# Shaping a nanobody against an LprI domain protein

The target is a lysozyme inhibitor LprI N-terminal domain-containing protein from Microbulbifer thermotolerans: MKKILLFLSVMSANSACAFNIDEIDKECSKGLIDEMLSCYQSYNDELDELIKEKIEDAKVNYENPKLAIDTQPLWESYINKWCSGRNRLSGGWGQLVYYNCIVDHKIMRLEQLNKYYCTDNGCGKKI

The starting binder is a 122-residue nanobody: QVQLQESGGGSVQAGGSLTLSCAASGYTIKDYIMGWFRQAPGKENEGVAAISRHDGSTTYADSVKGRFTISRDNAKDTVYLRMNSLKPEDTAIYYCASLRLYTSKYPAEEYWGQGTQVTVSS

Predicted structure:
């Protein structure tokens, strides 16, 4: 009951706006560097799980899952280079800038996957 | 030209007090996390205090809790570090820094001051 209800609640309520970098910034911009970093890393972990779940959903329920499967490692390599190349700090602030960038890109990837593997007619769901 | 400039450093006896100031020019600090860092000879850079941009909440390294107070004046674009009950181990170069994380409105930005020396003699 609780797991099914949580899943339906997340999917039915504000799935297009479930994650917002502006709201994450407000929540995570408190405390010392280590506390801020921990906050962003928690969102990173949650987004990783949701992206993984969506790709598994695509494998089972959609006609073109290879688009997500084949692009995922390329996209991961891209955001690592992009987010590392934009920060010139080492230590805690450098890691904070990196994870802030990573979380923002993972939000966009989840939105992209949800948009392509949508629930409406014409989304390529298996019949 | 964007700059952060620290001032108020100097020499003081153990148990004394100093107040550091950090003035920003070329930008406004209201949207930035502000922090003080220090580096003693032969040691790595250490975060000392930070003050959030949203609610003005402050945090401190354990080594300075109860002795140091960070504050900000957004109207003057200035951040302060009041240091009381100073100890010889507080001797370091103190750096002010500002950080704005990436948002839908702004790119990430960071600025550092050049540092001010604080020396605490026994």
């Amino acid at each position: 009951m609780k797991k099914i209800l949580l899943f339906l609640s997340v999917m039915s309520a504000n799935s297009a706006c479930a994650f917002n970098i502006d709201e994450i910034d407000k929540e995570c911009s408190k405390g010392l560097i280590d506390e801020m970093l921990s906050c962003y890393q928690s969102y990173n972990d949650e987004l990783d799980e949701l992206i993984k779940e969506k790709i598994e959903d695509a494998k089972v329920n959609y006609e073109n899952p290879k688009l997500a499967i084949d692009t995922q490692p390329l996209w991961e390599s891209y955001i690592n280079k992009w987010c590392s190349g934009r920060n010139r700090l080492s230590g805690g602030w450098g890691q904070l800038v990196y994870y802030n960038c990573i979380v923002d890109h993972k939000i966009m990837r989840l939105e992209q996957l949800n948009k392509y593997y949508c629930t409406d007619n014409g989304c390529g769901k298996k019949i | 030209q964007v700059q952060l400039q620290e001032s108020g450093g100097g020499s003081v006896q153990a148990g004394g007090s100093l107040t550091l100031s950090c003035a920003a020019s070329g930008y406004t600090i209201k949207d930035y996390i502000m922090g003080w860092f220090r580096q003693a000879p032969g040691k790595e850079n250490e975060g000392v205090a930070a003050i959030s941009r949203h609610d003005g909440s402050t945090t401190y390294a354990d080594s300075v809790k109860g002795r140091f107070t960070i504050s900000r004046d957004n109207a003057k674009d200035t951040v302060y570090l009041r240091m009381n009950s100073l100890k010889p181990e507080d001797t370091a170069i103190y750096y002010c820094a500002s950080l704005r994380l990436y948002t839908s409105k702004y790119p990430a930005e960071e600025y550092w001051g050049q540092g001010t020396q604080v020396t605490v003699s026994s």

The target's site is mostly helical. It offers a polar stretch (Asp22, Asp25, Lys26, Ser29), a largely hydrophobic group (Met36, Tyr40, Trp93, Leu96, Val97) with Asn100 and Asp104 further along, and loop residues including Lys30, Gly31, Leu32, Arg86 and Leu89.

All structures and binding outcomes here are computed, with no experiment behind them. Numbering is sequential along each chain, without an antibody scheme. Each step makes substitutions in the parent, the best binder so far.

## Step 1: Leu101Ser, Tyr102Ser, Glu110Leu

In CDR3, Leu101 nestles among the target's Tyr40, Leu96, Val97 and Asn100. Tyr102 hydrogen-bonds through the backbone to Asn100 and rests on Asp104, while Glu110 grazes Arg88 and Leu89. Do these substitutions render the binder less effective?

Prediction: Yes, less effective. No reliable pose emerges. Small, polar serine probably cannot fill Leu101's hydrophobic niche, though the substitutions are not tested separately.

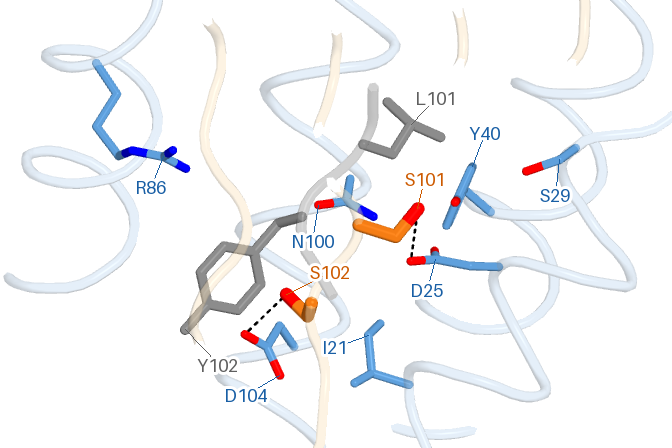
Leu101Ser and Tyr102Ser with target Tyr40, Asn100 and Asp104; old side chains are gray, new ones orange and target residues blue. Throughout, dashed lines are the polar contacts of just the one model drawn; the text goes by what most predictions agree on, which may be fewer bonds.

## Step 2: Ser52Tyr, Leu101Val, Ser104Asn

Ser52 in CDR2 brushes the target's Ser29 and Lys30. In CDR3, Leu101 occupies its niche and Ser104 hydrogen-bonds to target Asp22. Does this set weaken binding?

Prediction: Yes, greatly. The binder cannot be placed with confidence. Valine may reach too little of the niche, or the larger residues at 52 and 104 may crowd their neighbors.

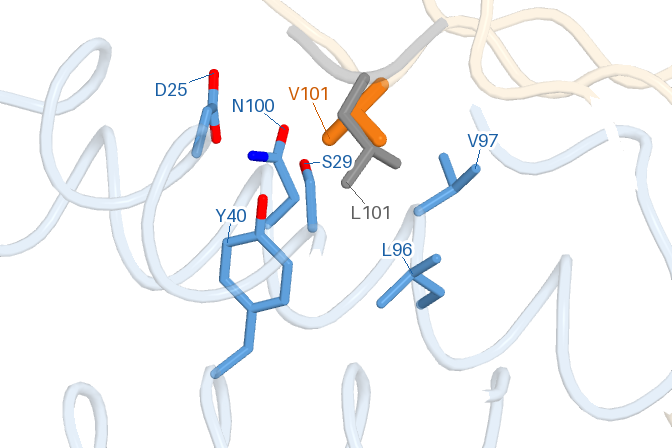
Leu101Val with target Tyr40, Leu96, Val97 and Asn100.

## Step 3: Asp55Ser, Ser98Asp, Pro107Asp

Asp55 in CDR2 and Ser98 and Pro107 in CDR3 only skim the target's Lys30, Trp93 and Arg86, respectively. Would the binder bind better or worse after these substitutions?

Prediction: Worse, apparently. The pose becomes uncertain, which such faint contacts do not explain. Adding charges and removing a proline might unsettle CDR3.

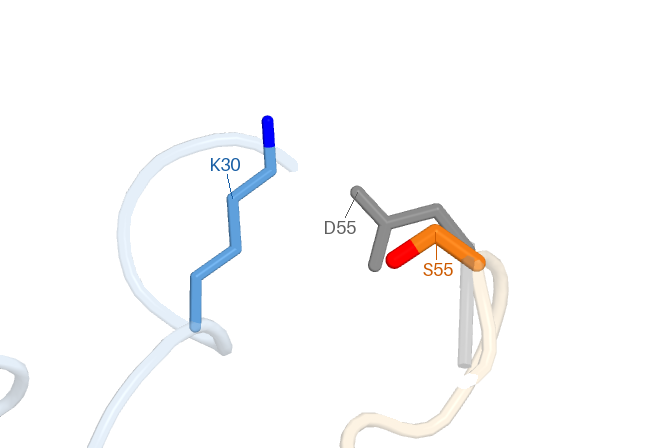
Asp55Ser with target Lys30, the variant laid onto the parent's pose.

## Step 4: Leu99Met

Leu99 in CDR3 lies against the target's Trp93 and Leu96. Does methionine here make the binder less effective?

Prediction: Yes, less effective. There is no dependable pose. Methionine is also hydrophobic, but its flexible, unbranched chain may fit less snugly.

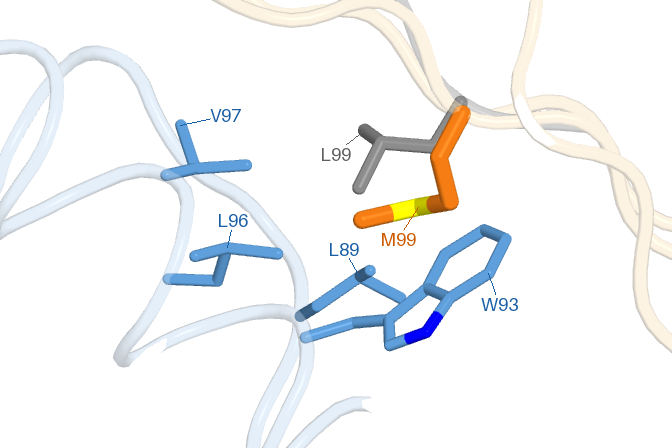
Leu99Met with target Trp93 and Leu96, the variant laid onto the parent's pose.

## Step 5: Leu99Val

The same leucine, touching target Trp93 and Leu96, now becomes a shorter branched residue. Does valine weaken binding?

Prediction: Yes, it does. The placement is again unreliable. Together with methionine, this suggests that position 99 needs leucine's shape as well as its hydrophobicity.

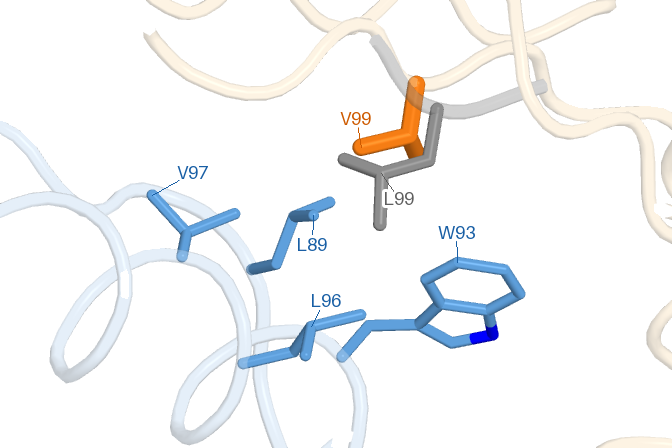
Leu99Val with target Leu89, Trp93, Leu96 and Val97.

## Step 6: Tyr102Leu

Tyr102 in CDR3 has a backbone hydrogen bond to target Asn100 and leans on Asp104. Would binding be better or worse with leucine?

Prediction: Better, and this becomes the parent. Leu102 keeps both interactions, but the pose shifts. The binder's Ile33 trades target Ser29 for Trp93, Ala50 meets the target's own Ile33, and Ser57 replaces Thr59 against target Gly31. The binder's His54 leaves Lys26. The smaller side chain may let the whole nanobody settle more comfortably.

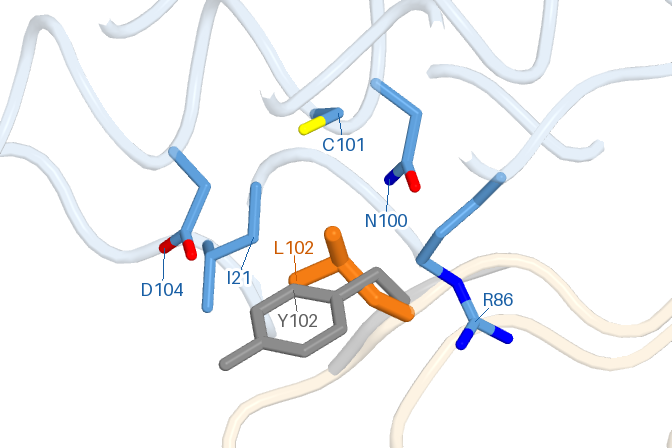
Tyr102Leu with target Ile21, Asn100 and Asp104.

## Step 7: Arg53Asn, Leu101Ile, Leu102Phe

Arg53 in CDR2 forms a salt bridge with target Asp25 and a hydrogen bond with Ser29. Leu101 sits in its niche, and Leu102 contacts target Asn100 and Asp104. Do these substitutions leave the binder less effective?

Prediction: Yes, far less effective. No trustworthy pose is found. Neutral asparagine cannot make the salt bridge, and the altered shapes at 101 and 102 may add to the cost.

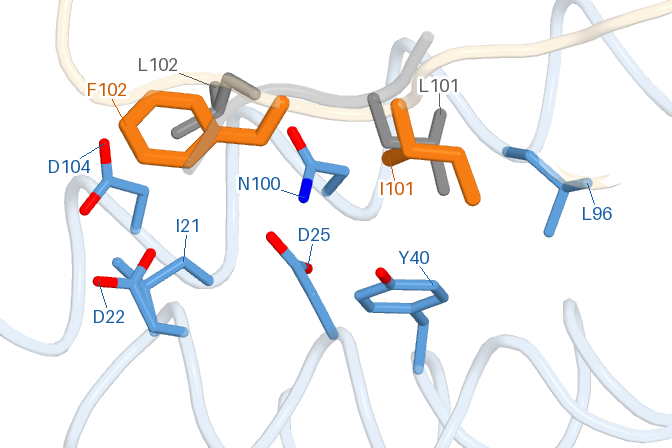
Leu101Ile and Leu102Phe with target Tyr40, Leu96, Asn100 and Asp104.

## Step 8: Ile33Leu, Leu102Thr, Glu110Asp

The binder's Ile33, in CDR1, touches target Met36 and Trp93. Leu102 meets Asn100 and Asp104, and Glu110 hardly reaches Arg88 and Leu89. Does this combination weaken binding?

Prediction: No, binding looks about the same, and the parent stays. Leu33 keeps only Trp93. Thr102 leaves Asp104 but adds hydrogen bonding to Asn100, while Asp110 forms a salt bridge with Arg88 and touches Leu89. The binder's Thr59 loses a hydrogen bond to the backbone of target Ile33. Gains and losses may cancel.

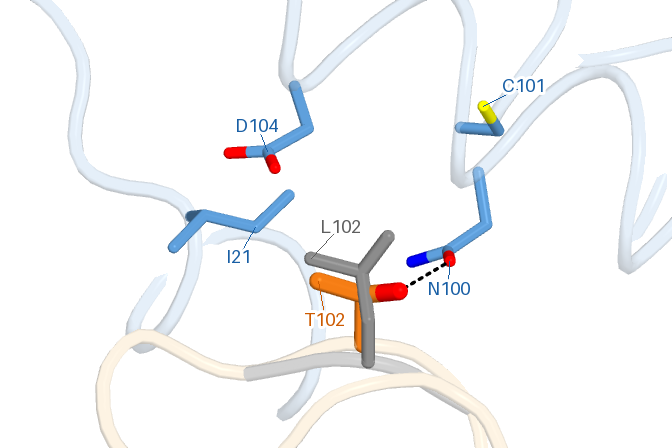
Leu102Thr with target Ile21, Asn100 and Asp104.

## Step 9: Thr59Leu, Leu99Arg, Ala108Asp

Thr59 in CDR2 hydrogen-bonds to the backbone of target Ile33. In CDR3, Leu99 now rests on target Trp93 and Val97, and Ala108 has a backbone hydrogen bond to Arg86. Would the variant bind better or worse?

Prediction: Much worse, with no convincing pose. A charge among hydrophobic neighbors at 99 is a plausible cause, although losing the hydroxyl at 59 or adding aspartate at 108 could contribute.

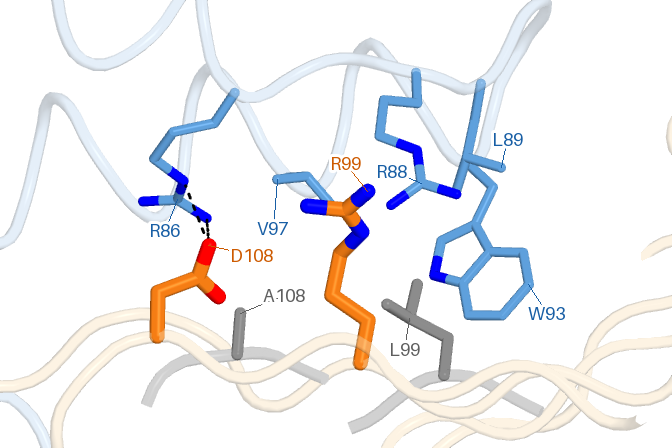
Leu99Arg and Ala108Asp with target Arg86, Trp93 and Val97.

## Step 10: Ile33Ser, Arg53His, Ser104Phe

The binder's Ile33 contacts target Met36 and Trp93, Arg53 engages Asp25 and Ser29, and Ser104 hydrogen-bonds to Asp22. Do these replacements make the binder less effective?

Prediction: Yes, markedly so. Its position on the target is unresolved. Histidine is shorter than arginine and mostly neutral, and phenylalanine has no hydroxyl, so the links to both aspartates probably suffer.

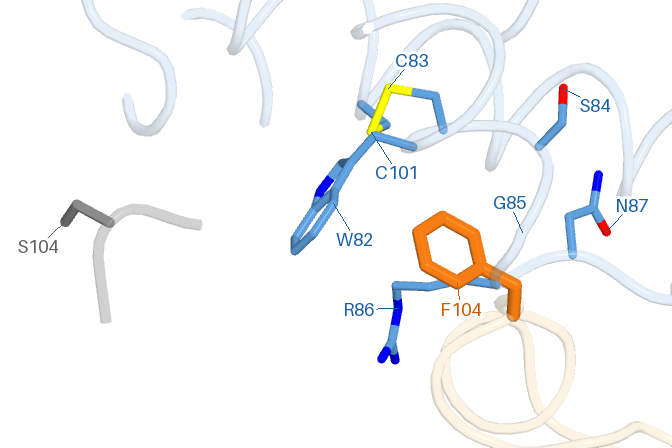
Ser104Phe with target Trp82, Arg86 and Cys101, the variant laid onto the parent's pose.

## Step 11: Gly35Asp

Gly35 in CDR1 only just reaches the target's Trp93. Does aspartate weaken binding?

Prediction: Yes, it does. Asp35 presses against Trp93, and the binder's Ala50 loses target Ile33. The added contact puts a carboxylate in hydrophobic surroundings, probably at the cost of shedding its water.

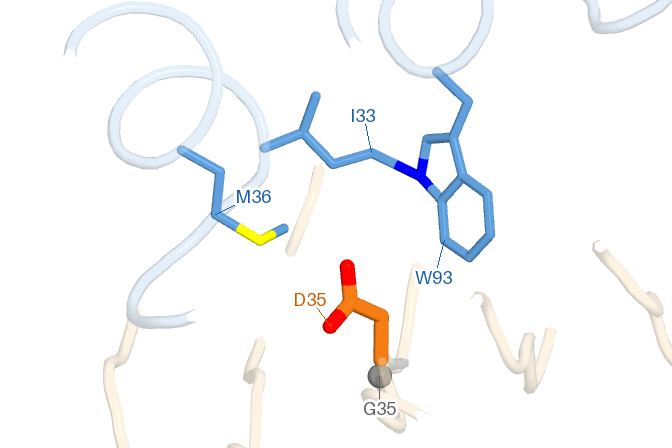
Gly35Asp with target Ile33, Met36 and Trp93, the parent laid onto the new pose.

## Step 12: Ile33Asn, Ala97Tyr, Glu110Leu

The binder's Ile33 lies against target Met36 and Trp93. In CDR3, Ala97 also touches Trp93, and Glu110 skirts Arg88 and Leu89. Would binding be better or worse afterward?

Prediction: Far better, giving a new parent. Asn33 hydrogen-bonds to the backbone of target Ser29, Tyr97 lies against Trp93, and Leu110 covers Leu89 and Trp93. The pose shifts, bringing the binder's His54 to Asp25 and Lys26. Its Ala50 and Thr59 release target Ile33, and Ser57 releases Gly31.

Fuller burial of Trp93 is a likely reason, but no substitution earns the credit alone. Glu110Leu also appears in step 1, with different companions and the opposite outcome.

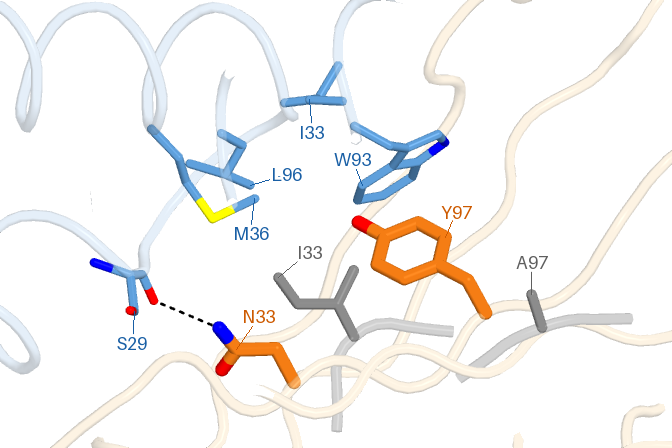
Ile33Asn and Ala97Tyr with target Ser29, Met36 and Trp93.

## Step 13: Ser52Asp, Leu102Tyr, Leu110Tyr

Ser52 lightly touches target Ser29 and Lys30, Leu102 meets Asn100 and Asp104, and Leu110 covers Leu89 and Trp93. Is the binder less effective with these substitutions?

Prediction: Yes, less effective. Asp52 gains a hydrogen bond to Ser29 and a salt bridge with Lys30, and Tyr102 keeps leucine's contacts. Tyr110 exchanges Trp93 for Val97, while the binder's Tyr97 reaches target Ile33. Reversing step 6 and uncovering part of Trp93 may outweigh the polar gains.

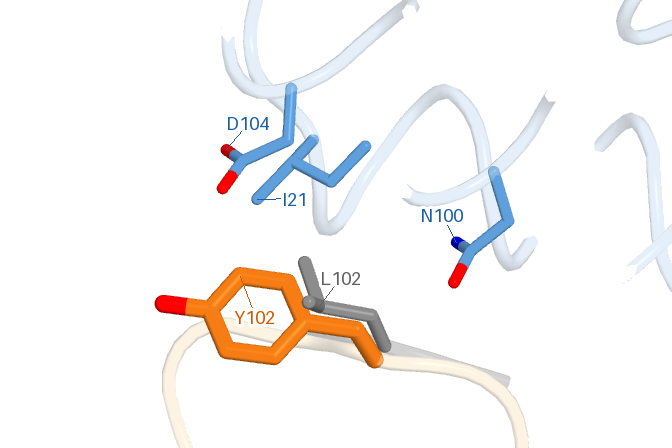
Leu102Tyr with target Ile21, Asn100 and Asp104.

## Step 14: Thr59Ser

Thr59 in CDR2 now rests on the target's Gly31. Does serine weaken binding?

Prediction: No, binding looks unaffected, so the parent is retained. Ser59 still touches Gly31, suggesting that threonine's methyl group contributes little.

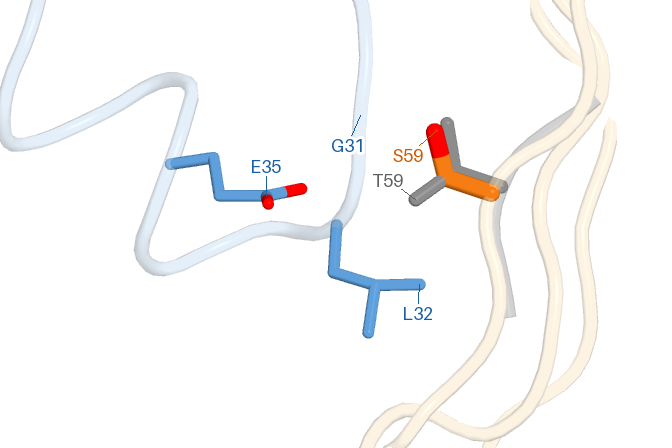
Thr59Ser with target Gly31, Leu32 and Glu35.

## Step 15: Ser52Asn, His54Tyr, Thr59Ser

All three lie in CDR2. Ser52 grazes target Ser29 and Lys30, His54 hydrogen-bonds to Asp25 and touches Lys26, and Thr59 meets Gly31. Would the variant bind better or worse?

Prediction: Better, and it becomes the parent. Asn52 hydrogen-bonds to the backbone of Ser29. Tyr54 keeps a hydrogen bond to Asp25, though not the one to its backbone, and spreads across Asp25, Lys26 and Ser29. Ser59 adds Leu32, while the binder's Asp55 loses a salt bridge with Lys30. Since Thr59Ser alone changes little, the gain probably comes from 52, 54 or both fitting this polar helix more closely.

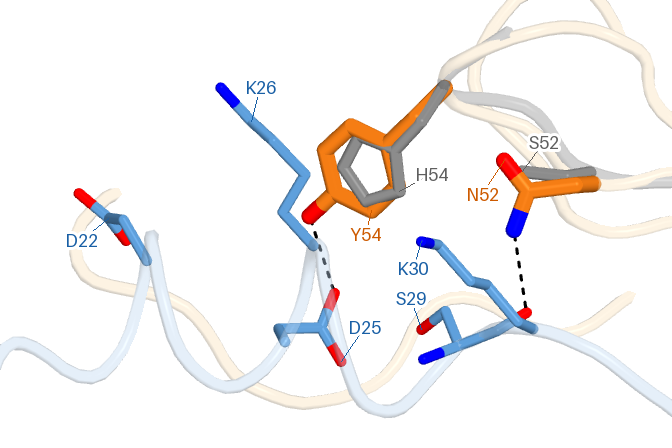
His54Tyr and Ser52Asn with target Asp25, Lys26 and Ser29.

## Step 16: Ser59Thr, Leu102Pro, Leu110Tyr

Ser59 touches target Gly31 and Leu32, Leu102 contacts Asn100 and Asp104, and Leu110 lies over Leu89 and Trp93. Do these substitutions render the binder less effective?

Prediction: Yes, much less effective. Thr59 keeps serine's contacts. Pro102 retains the backbone hydrogen bond but leaves Asp104 to lean on Asn100. Tyr110 trades Leu89 for Val97, and the binder's Tyr97 reaches target Ile33. Proline may strain CDR3, and tyrosine at 110, as in step 13, seems unable to cover Leu89 and Trp93 together.

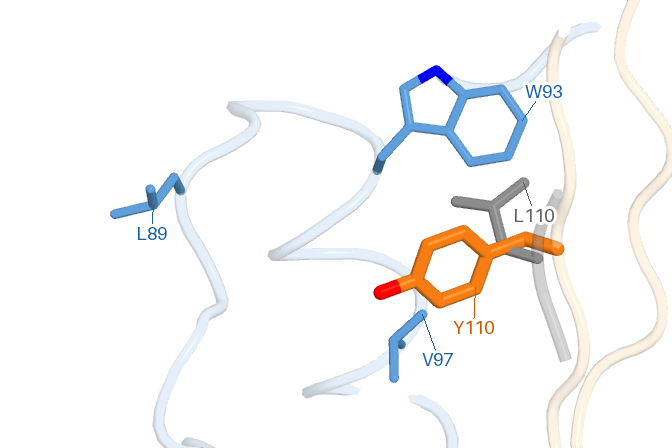
Leu110Tyr with target Leu89, Trp93 and Val97.

## What this target wants

The best design comes from step 15: QVQLQESGGGSVQAGGSLTLSCAASGYTIKDYNMGWFRQAPGKENEGVAAINRYDGSTSYADSVKGRFTISRDNAKDTVYLRMNSLKPEDTAIYYCYSLRLLTSKYPAELYWGQGTQVTVSS

It carries Ile33Asn, Ser52Asn, His54Tyr, Thr59Ser, Ala97Tyr, Tyr102Leu and Glu110Leu. Its interface is modelled with confidence, and it is predicted to bind far better than the starting nanobody.

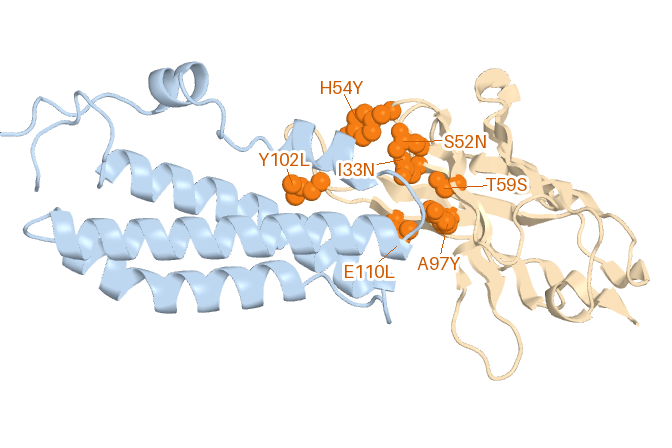
The final complex, with the target pale blue, the binder pale orange and side chains that differ from the start as orange spheres.

The predictions favor hydrophobic cover for the target's Trp93 and Leu89, supplied by the binder's Tyr97 and Leu110 with framework Phe37 and Trp112. They favor leucine at 99, which finally rests on target Met36, and at 101, among Tyr40, Leu96, Val97 and Asn100, although 101 is only changed alongside other positions. At 102, beside target Asn100 and Asp104, leucine is preferred to tyrosine.

On the polar stretch, the favored design pairs Arg53 and Tyr54 with target Asp25, Ser104 with Asp22, and Asn33 and Asn52 with the backbone of Ser29. Serine or threonine serves at 59.

The predictions argue against aspartate at 35 and against even conservative replacement of Leu99. Less directly, they discourage losing Arg53 or Ser104, proline at 102 and tyrosine at 110. A new salt bridge does not ensure better predicted binding, and the favored designs match side-chain shape to the hydrophobic patch while keeping hydrogen bonds along the polar helix.